# Mutating a minibinder against a DUF3471 domain-containing protein

The target is a DUF3471 domain-containing protein from Actinomycetes.

Target sequence: MDAVDDPQEEPPAALFQRWVHAHEEDYDDVSVYRPTGYAFPPARGRSGVEFRTDGTFVDHPIGRGDAPASVPGFWHAEDDRRITLSFPGTGRPERVVEIVACDAEVLRLRQPG

Starting binder: SLTKAERLIFRFFVDTFDNSIVDLEGEGVVLYPKKDVDEFLKKNPDISKEEVLRNIARFIEVLYPDYKFIPKGKKKVKGKEYYVFKAIPQ

In silico complex, binder last:
């Protein structure tokens, strides 16, 4: 019997934007991100992350030298709260992050222990 | 979100891309091992080669966004066959 392809474990729609690290709000093993238009306190540089609906992920680390480097990769959902990030061609291992909270104003990601 | 076939191709890509040869400064190609693609196709007979190659090109473009990649036949290098993806700058 076809279950009518009823996916129940989609990430929140708000996830799919560019996020900027609000390191001042970090706690425990949770990193907090805000949208690009957020009124951030002054900082010399900020990392970021971006999730796209097609499975693309972009890591925006704080760069060295003249400009930040973008690190493209991929995400896929393990379940409704866990996302695997992959970076083929870089030698970096896959890592799993947990969505602690995600809405239009905030993304909170728990890193693996 | 990815379809079921696309998720299988995505996992295949992540697991095998490191076996490819990236030559953007020379011949402007990515060479993807035919052995890996053919093994995937044998395991997934409902997925066409065209769909696999199209999605590989799509995923390579994520890693190299300054280029489009067009599947463009096969090539043998040092006794191994590869599917060729021609890199076109944009």
């Amino acid at each position: 019997m076809d279950a009518v392809d009823d996916p129940q474990e989609e990430p929140p729609a708000a996830l799919f934007q560019r996020w900027v690290h609000a390191h001042e709000e970090d706690y425990d093993d949770v990193s907090v991100y805000r949208p690009t238009g957020y009124a951030f306190p002054p900082a010399r540089g900020r990392s970021g992350v971006e999730f796209r609906t097609d499975g693309t992920f972009v890591d925006h680390p704080i760069g060295r030298g003249d400009a930040p480097a973008s690190v493209p990769g991929f995400w896929h959902a393990e379940d409704d709260r866990r996302i695997t990030l992959s970076f083929p061609g870089t030698g970096r291992p896959e890592r799993v992050v947990e969505i602690v909270a995600c809405d239009a104003e905030v993304l909170r990601l728990r890193q693996p222990g | 979100s990815l379809t079921k076939a696309e998720r299988l191709i995505f996992r295949f890509f992540v697991d095998t891309f490191d076996n490819s040869i990236v030559d953007l400064e020379g011949e402007g190609v990515v060479l993807y091992p035919k052995k890996d693609v053919d093994e995937f196709l044998k395991k997934n007979p409902d997925i066409s080669k065209e769909e696999v190659l199209r999605n590989i090109a799509r995923f390579i473009e994520v890693l190299y966004p300054d280029y489009k990649f067009i599947p463009k036949g096969k090539k043998k290098v040092k006794g191994k066959e590869y599917y060729v993806f021609k890199a076109i700058p944009q």

All structures and changes in binding here are computed from predicted complexes, not measured.

## Round 1: L2P

L2 sits in the binder's N-terminal loop, where it just grazes target D54. With L2P, the design ranks about the same, so the starting sequence remains the current lead. The proline brushes target T53 instead. Neither side chain makes much contact, which probably explains why a more rigid residue matters so little.

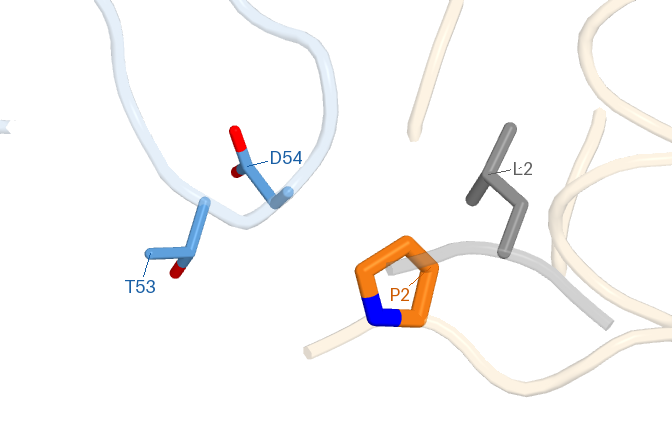
L2P beside target T53 and D54, with the old side chain in gray, the new one in orange and target residues in blue. These views use one predicted model apiece and draw its polar contacts as dashes; the description keeps to bonds found in a majority of the models.

## Round 2: L63F

Binder L63, on helix 3, rests against target F74 and P88, and L63F swaps its branched side chain for an aromatic ring. Predicted affinity decreases, and leucine stays. The model cannot place this variant reliably, so its contacts are unknown. Phenylalanine is also hydrophobic, but its larger, flat ring may fit the space poorly.

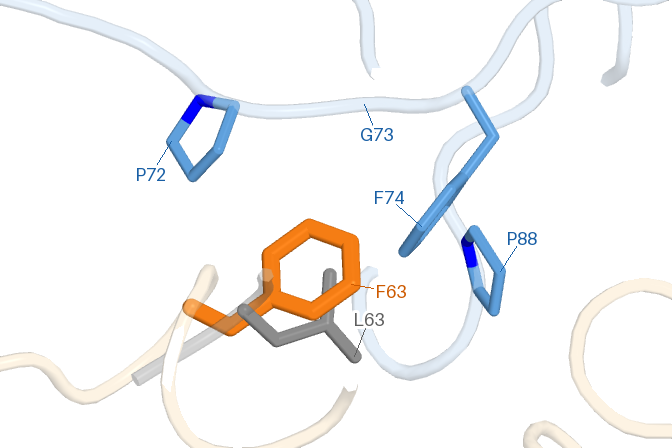
L63F with target P72, G73, F74 and P88.

## Round 3: V62N

Next door on helix 3, binder V62 packs against target T56 and F74. V62N puts a polar amide there, and the variant is expected to be a weaker binder, so it is dropped. No dependable binding mode emerges. A plausible reason is that asparagine loses valine's compact nonpolar fit and is costly to pull out of water.

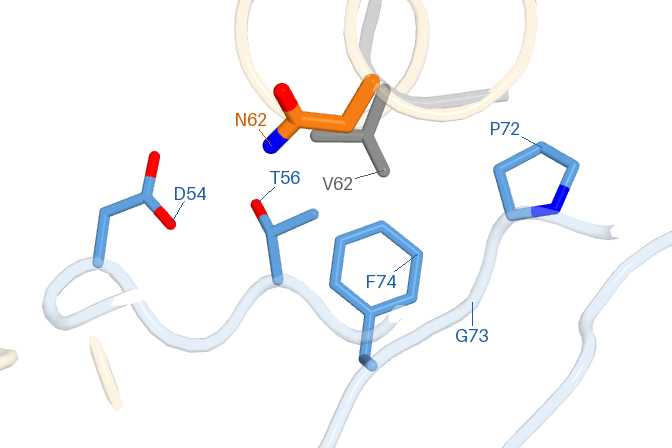
V62N laid onto the earlier design's pose, with target D54, T56, P72, G73 and F74.

## Round 4: V14Y

On binder helix 1, V14 touches target S86 and P88. V14Y replaces it with a phenol ring. The design ranks worse, leaving the lead unchanged. Its position on the target is uncertain, but tyrosine reaches much farther than valine and may be too long for the gap between helix and target.

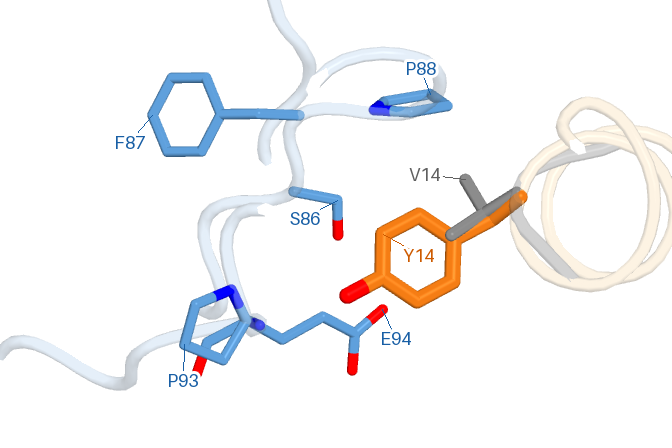
V14Y superimposed on the earlier design's pose, with target S86, F87, P88, P93 and E94.

## Round 5: R11N and F13M

R11N and F13M both alter binder helix 1, where R11 forms a salt bridge with target E94 and F13 lies against target F74 and P88. The double mutant is predicted to bind more weakly and is discarded.

There is no trustworthy complex to inspect. Asparagine cannot keep a salt bridge, and methionine lacks a flat face to lay against the target's rings, so either mutation or both could be responsible.

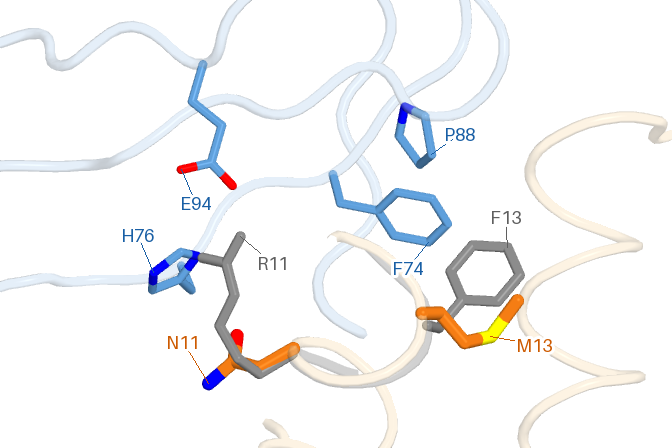
R11N and F13M laid onto the earlier design's pose, with target F74, H76, P88 and E94.

## Round 6: F13H and V14G

This round pairs F13H with V14G. In the current lead, both residues touch target P88, with F13 also meeting F74 and V14 meeting S86. Predicted affinity falls, and neither mutation is kept.

The binding geometry is unresolved. Histidine is more polar than phenylalanine, while glycine removes a side chain and tends to destabilize helices, so the pair probably erodes the nonpolar face of helix 1.

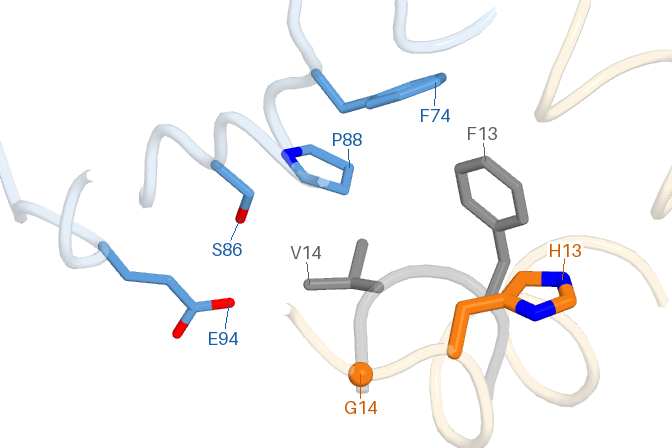
F13H and V14G overlaid on the earlier design's pose, with target F74, S86, P88 and E94.

## Round 7: F13Y and F59L

F13Y adds a hydroxyl to the binder ring that contacts target F74 and P88. F59L shrinks a helix 3 residue that also touches F74. Together they rank worse than the current lead and are set aside.

The model gives no firm placement. The new hydroxyl might end up buried without a hydrogen-bond partner, though this round cannot separate its effect from the leucine's.

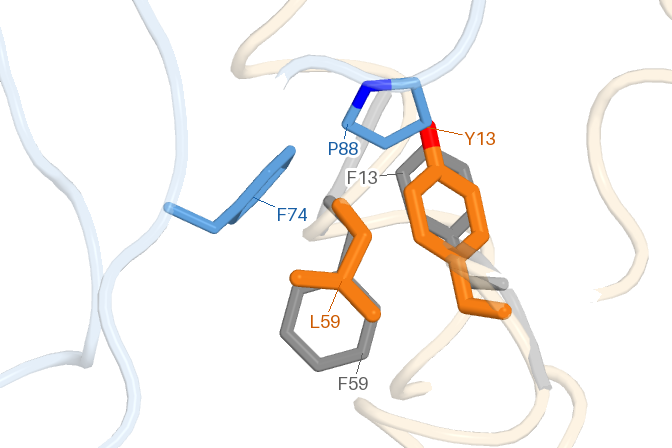
F13Y and F59L with target F74 and P88.

## Round 8: R58M

Binder R58, on helix 3, makes only glancing contact with target D54. R58M removes its positive charge while keeping a long side chain. Predicted affinity is essentially unchanged, and the lead keeps arginine. Methionine finds no consistent partner on the target. The result suggests that the charge contributes little, despite the acidic residue nearby.

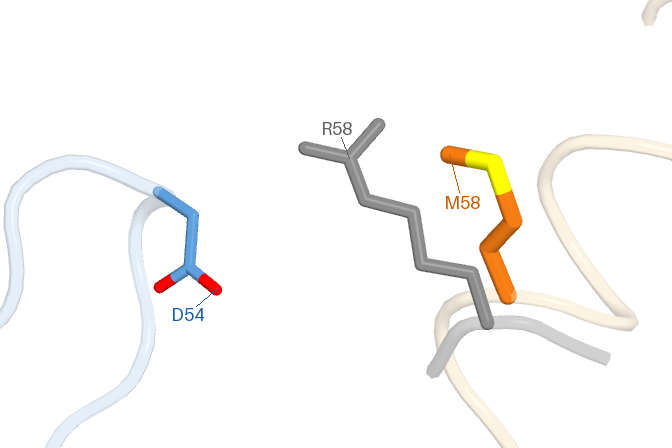
R58M with target D54.

## Round 9: R58H and L63F

Here R58H changes the binder arginine that skims target D54, and L63F again replaces the leucine lying against target F74 and P88. The result is expected to be a weaker binder and is not carried forward.

Its contacts cannot be assigned with confidence. Since L63F alone ranks worse in round 2, it is the likelier cause, although a contribution from histidine remains possible.

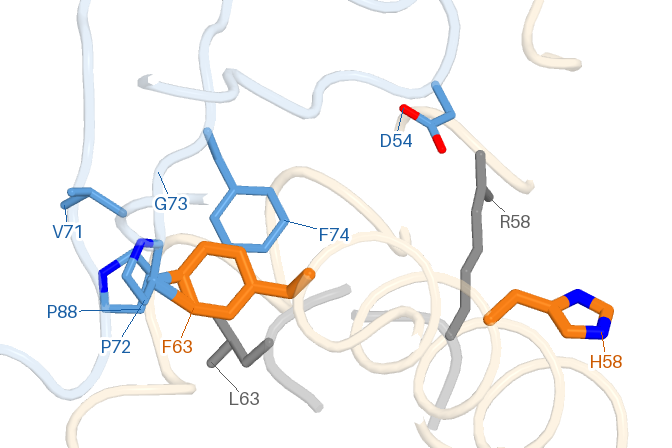
R58H and L63F with target D54, V71, P72, G73, F74 and P88.

## Round 10: S1N and V14M

S1N alters the binder's first residue, whose backbone hydrogen-bonds to the backbone of target T53. V14M lengthens the side chain facing target S86 and P88. This combination ranks worse, so the lead holds.

The model does not settle on a bound arrangement. A backbone hydrogen bond need not depend on the side chain, which points tentatively to the long, flexible methionine, but neither mutation is tested alone.

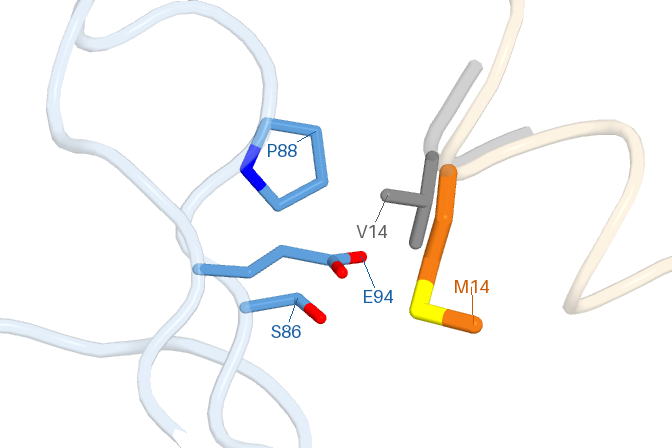
V14M with target S86, P88 and E94.

## Round 11: F13W and V62D

F13W enlarges the binder ring next to target F74 and P88, while V62D puts a carboxylate where valine meets target T56 and F74. Predicted affinity decreases, and both mutations are dropped.

No reliable pose is available. Aspartate may pay a penalty for burying a polar group, as suspected for asparagine in round 3, and tryptophan could also crowd its neighbors.

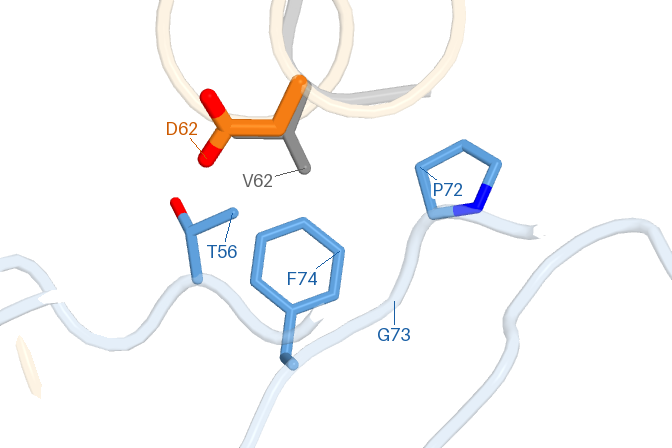
V62D laid onto the earlier design's pose, with target T56, P72, G73 and F74.

## Round 12: R58K

R58K keeps the positive charge on the binder residue that lightly touches target D54, but shortens its reach. The design ranks level with the current lead, which stays in place. Lysine makes no lasting target contact. With arginine, methionine and lysine all faring alike, position 58 looks peripheral.

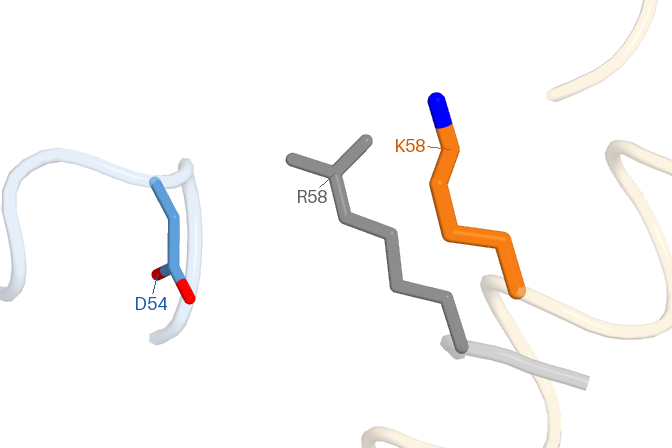
R58K with target D54.

## Round 13: V14I and F17Y

V14I adds one carbon to the binder valine that touches target S86 and P88. F17Y, a turn farther along helix 1, adds a hydroxyl to the ring lying on target P88 and G89. The variant is predicted to bind more tightly and becomes the current lead, carrying both mutations forward.

I14 retains the contacts with S86 and P88 and also reaches target F74, while Y17 has the same partners as phenylalanine. Isoleucine may fill a small gap while preserving valine's branching near the backbone, but this round alone cannot divide the credit.

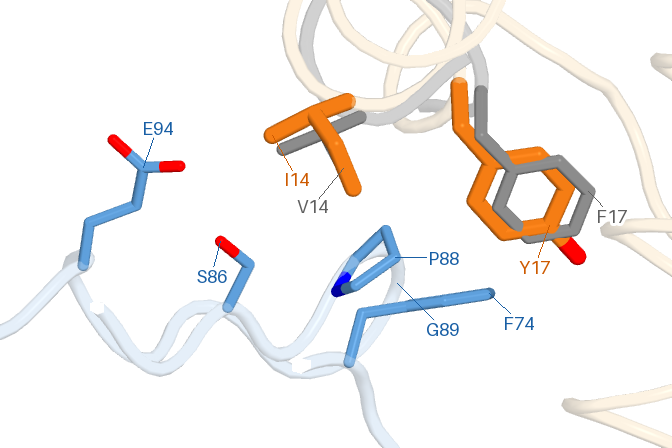
V14I and F17Y with target F74, S86, P88, G89 and E94.

## Round 14: V62L

On the new lead, V62L lengthens the binder side chain against target T56 and F74 while keeping it nonpolar. The design ranks worse, and valine is retained.

Leucine touches the same residues, but elsewhere binder D15 now lies close to target E94, bringing negative charges together. The larger side chain may shift how the binder sits. Taken with the asparagine and aspartate variants, this suggests that position 62 needs the shape of valine as well as its hydrophobicity.

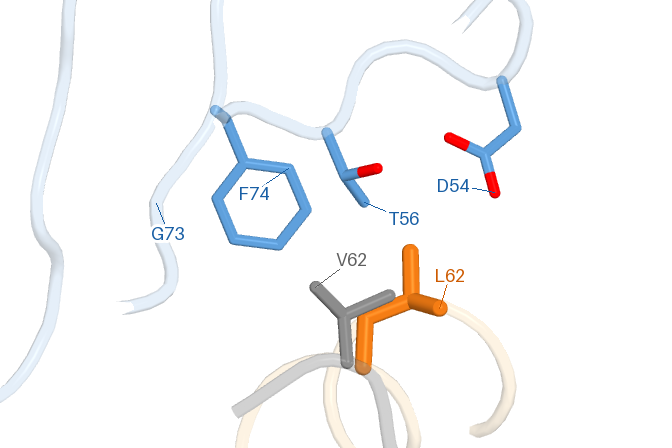
V62L with target D54, T56, G73 and F74.

## Round 15: I14V

Binder I14 contacts target F74, S86 and P88. I14V restores the original valine while leaving Y17 in place. Predicted affinity drops, so isoleucine stays.

The valine now touches only S86, and the lost packing probably accounts for the decrease. This reversion isolates position 14 and supports a benefit from isoleucine when Y17 is present. Whether the tyrosine adds anything of its own remains open.

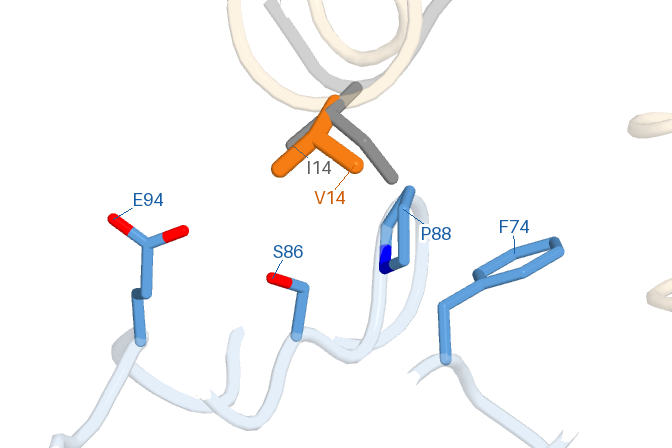
I14V with target F74, S86, P88 and E94.

## Round 16: F59Q

Binder F59 leans on target F74 from helix 3, and F59Q trades its ring for a polar amide. The variant is expected to bind about as well as the current lead, which keeps phenylalanine.

Glutamine still packs against F74, so an aromatic ring appears dispensable here. That makes F13Y the stronger suspect in round 7, although leucine and glutamine need not behave alike.

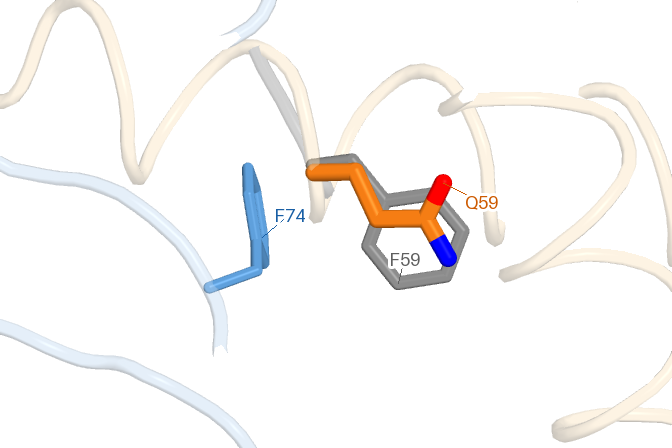
F59Q with target F74.

## Round 17: Y17W and D18L

Y17W enlarges the binder ring resting on target P88 and G89. D18L replaces the neighboring helix 1 aspartate, which hydrogen-bonds to the backbone of G89. The pair is predicted to bind far more weakly and is rejected.

The modelled complex is too uncertain to read. Leucine's side chain cannot hydrogen-bond, and tryptophan may be too bulky for this target loop. Either could contribute to the large loss.

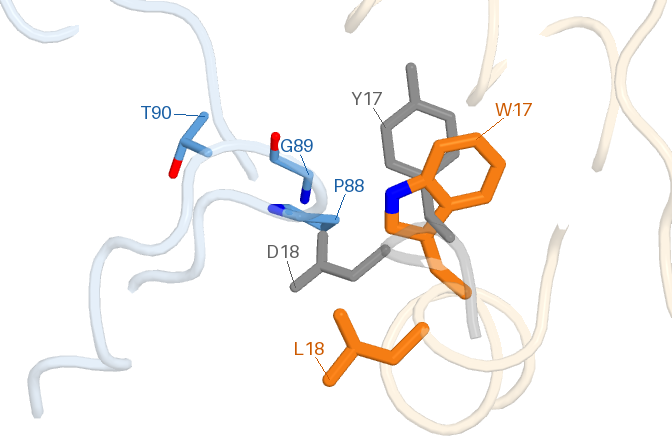
Y17W and D18L with target P88, G89 and T90.

## Round 18: F10Q

Binder F10, on helix 1, lies against target F74 and H76. F10Q substitutes a slimmer, flexible, polar side chain. Predicted affinity increases greatly, and this variant becomes the current lead.

Q10 packs against F74 but not H76. The backbone hydrogen bond between binder S1 and target T53, seen in the starting design, is regained, while binder I14 and L63 both lose contact with target P88. Removing the ring may let the binder settle more comfortably, but these contacts do not explain the size of the gain.

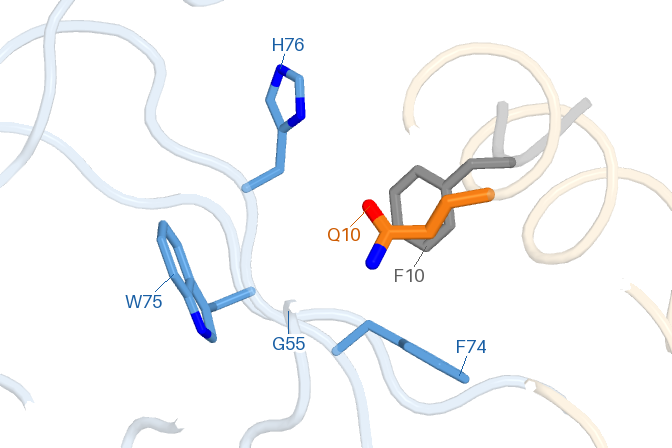
F10Q with target G55, F74, W75 and H76.

## The final design and what the target wants

The best design overall comes from round 18 and carries F10Q, V14I and F17Y. It ranks far better than the starting binder, and its interface is predicted with confidence.

Final sequence: SLTKAERLIQRFFIDTYDNSIVDLEGEGVVLYPKKDVDEFLKKNPDISKEEVLRNIARFIEVLYPDYKFIPKGKKKVKGKEYYVFKAIPQ

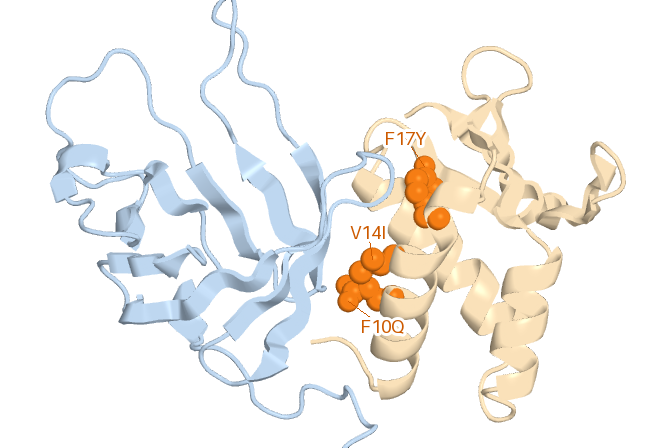
The whole final complex, with the target in pale blue, the binder in pale orange and the side chains that differ from the start as orange spheres.

The predictions favor closely fitted packing around target F74 and P88. Binder Q10, F13, I14, F59, V62 and L63 gather around F74, while F13 and Y17 cover P88. Isoleucine is preferred to valine at binder position 14, valine to leucine or asparagine at 62, and leucine to phenylalanine at 63. Phenylalanine is the safest choice at 13, and tyrosine or perhaps phenylalanine at 17, though both positions change only in double mutants. At position 10, glutamine is strongly favored over phenylalanine, so a more hydrophobic residue is not always a better one.

Polar contacts complete the modelled interface. Binder R7 and R11 form salt bridges with target D6 and E94, respectively, and binder S1 and D18 hydrogen-bond to the backbone at target T53 and G89. These seem worth preserving, although none is tested alone. Binder positions 2, 58 and 59 tolerate the single mutations tried.

The predictions argue against extra bulk at 62 or 63 and polar groups at 62. They also disfavor tyrosine at 14 and, less certainly, methionine or glycine there. The combination most clearly worth avoiding is a larger ring at 17 together with the loss of the aspartate at 18.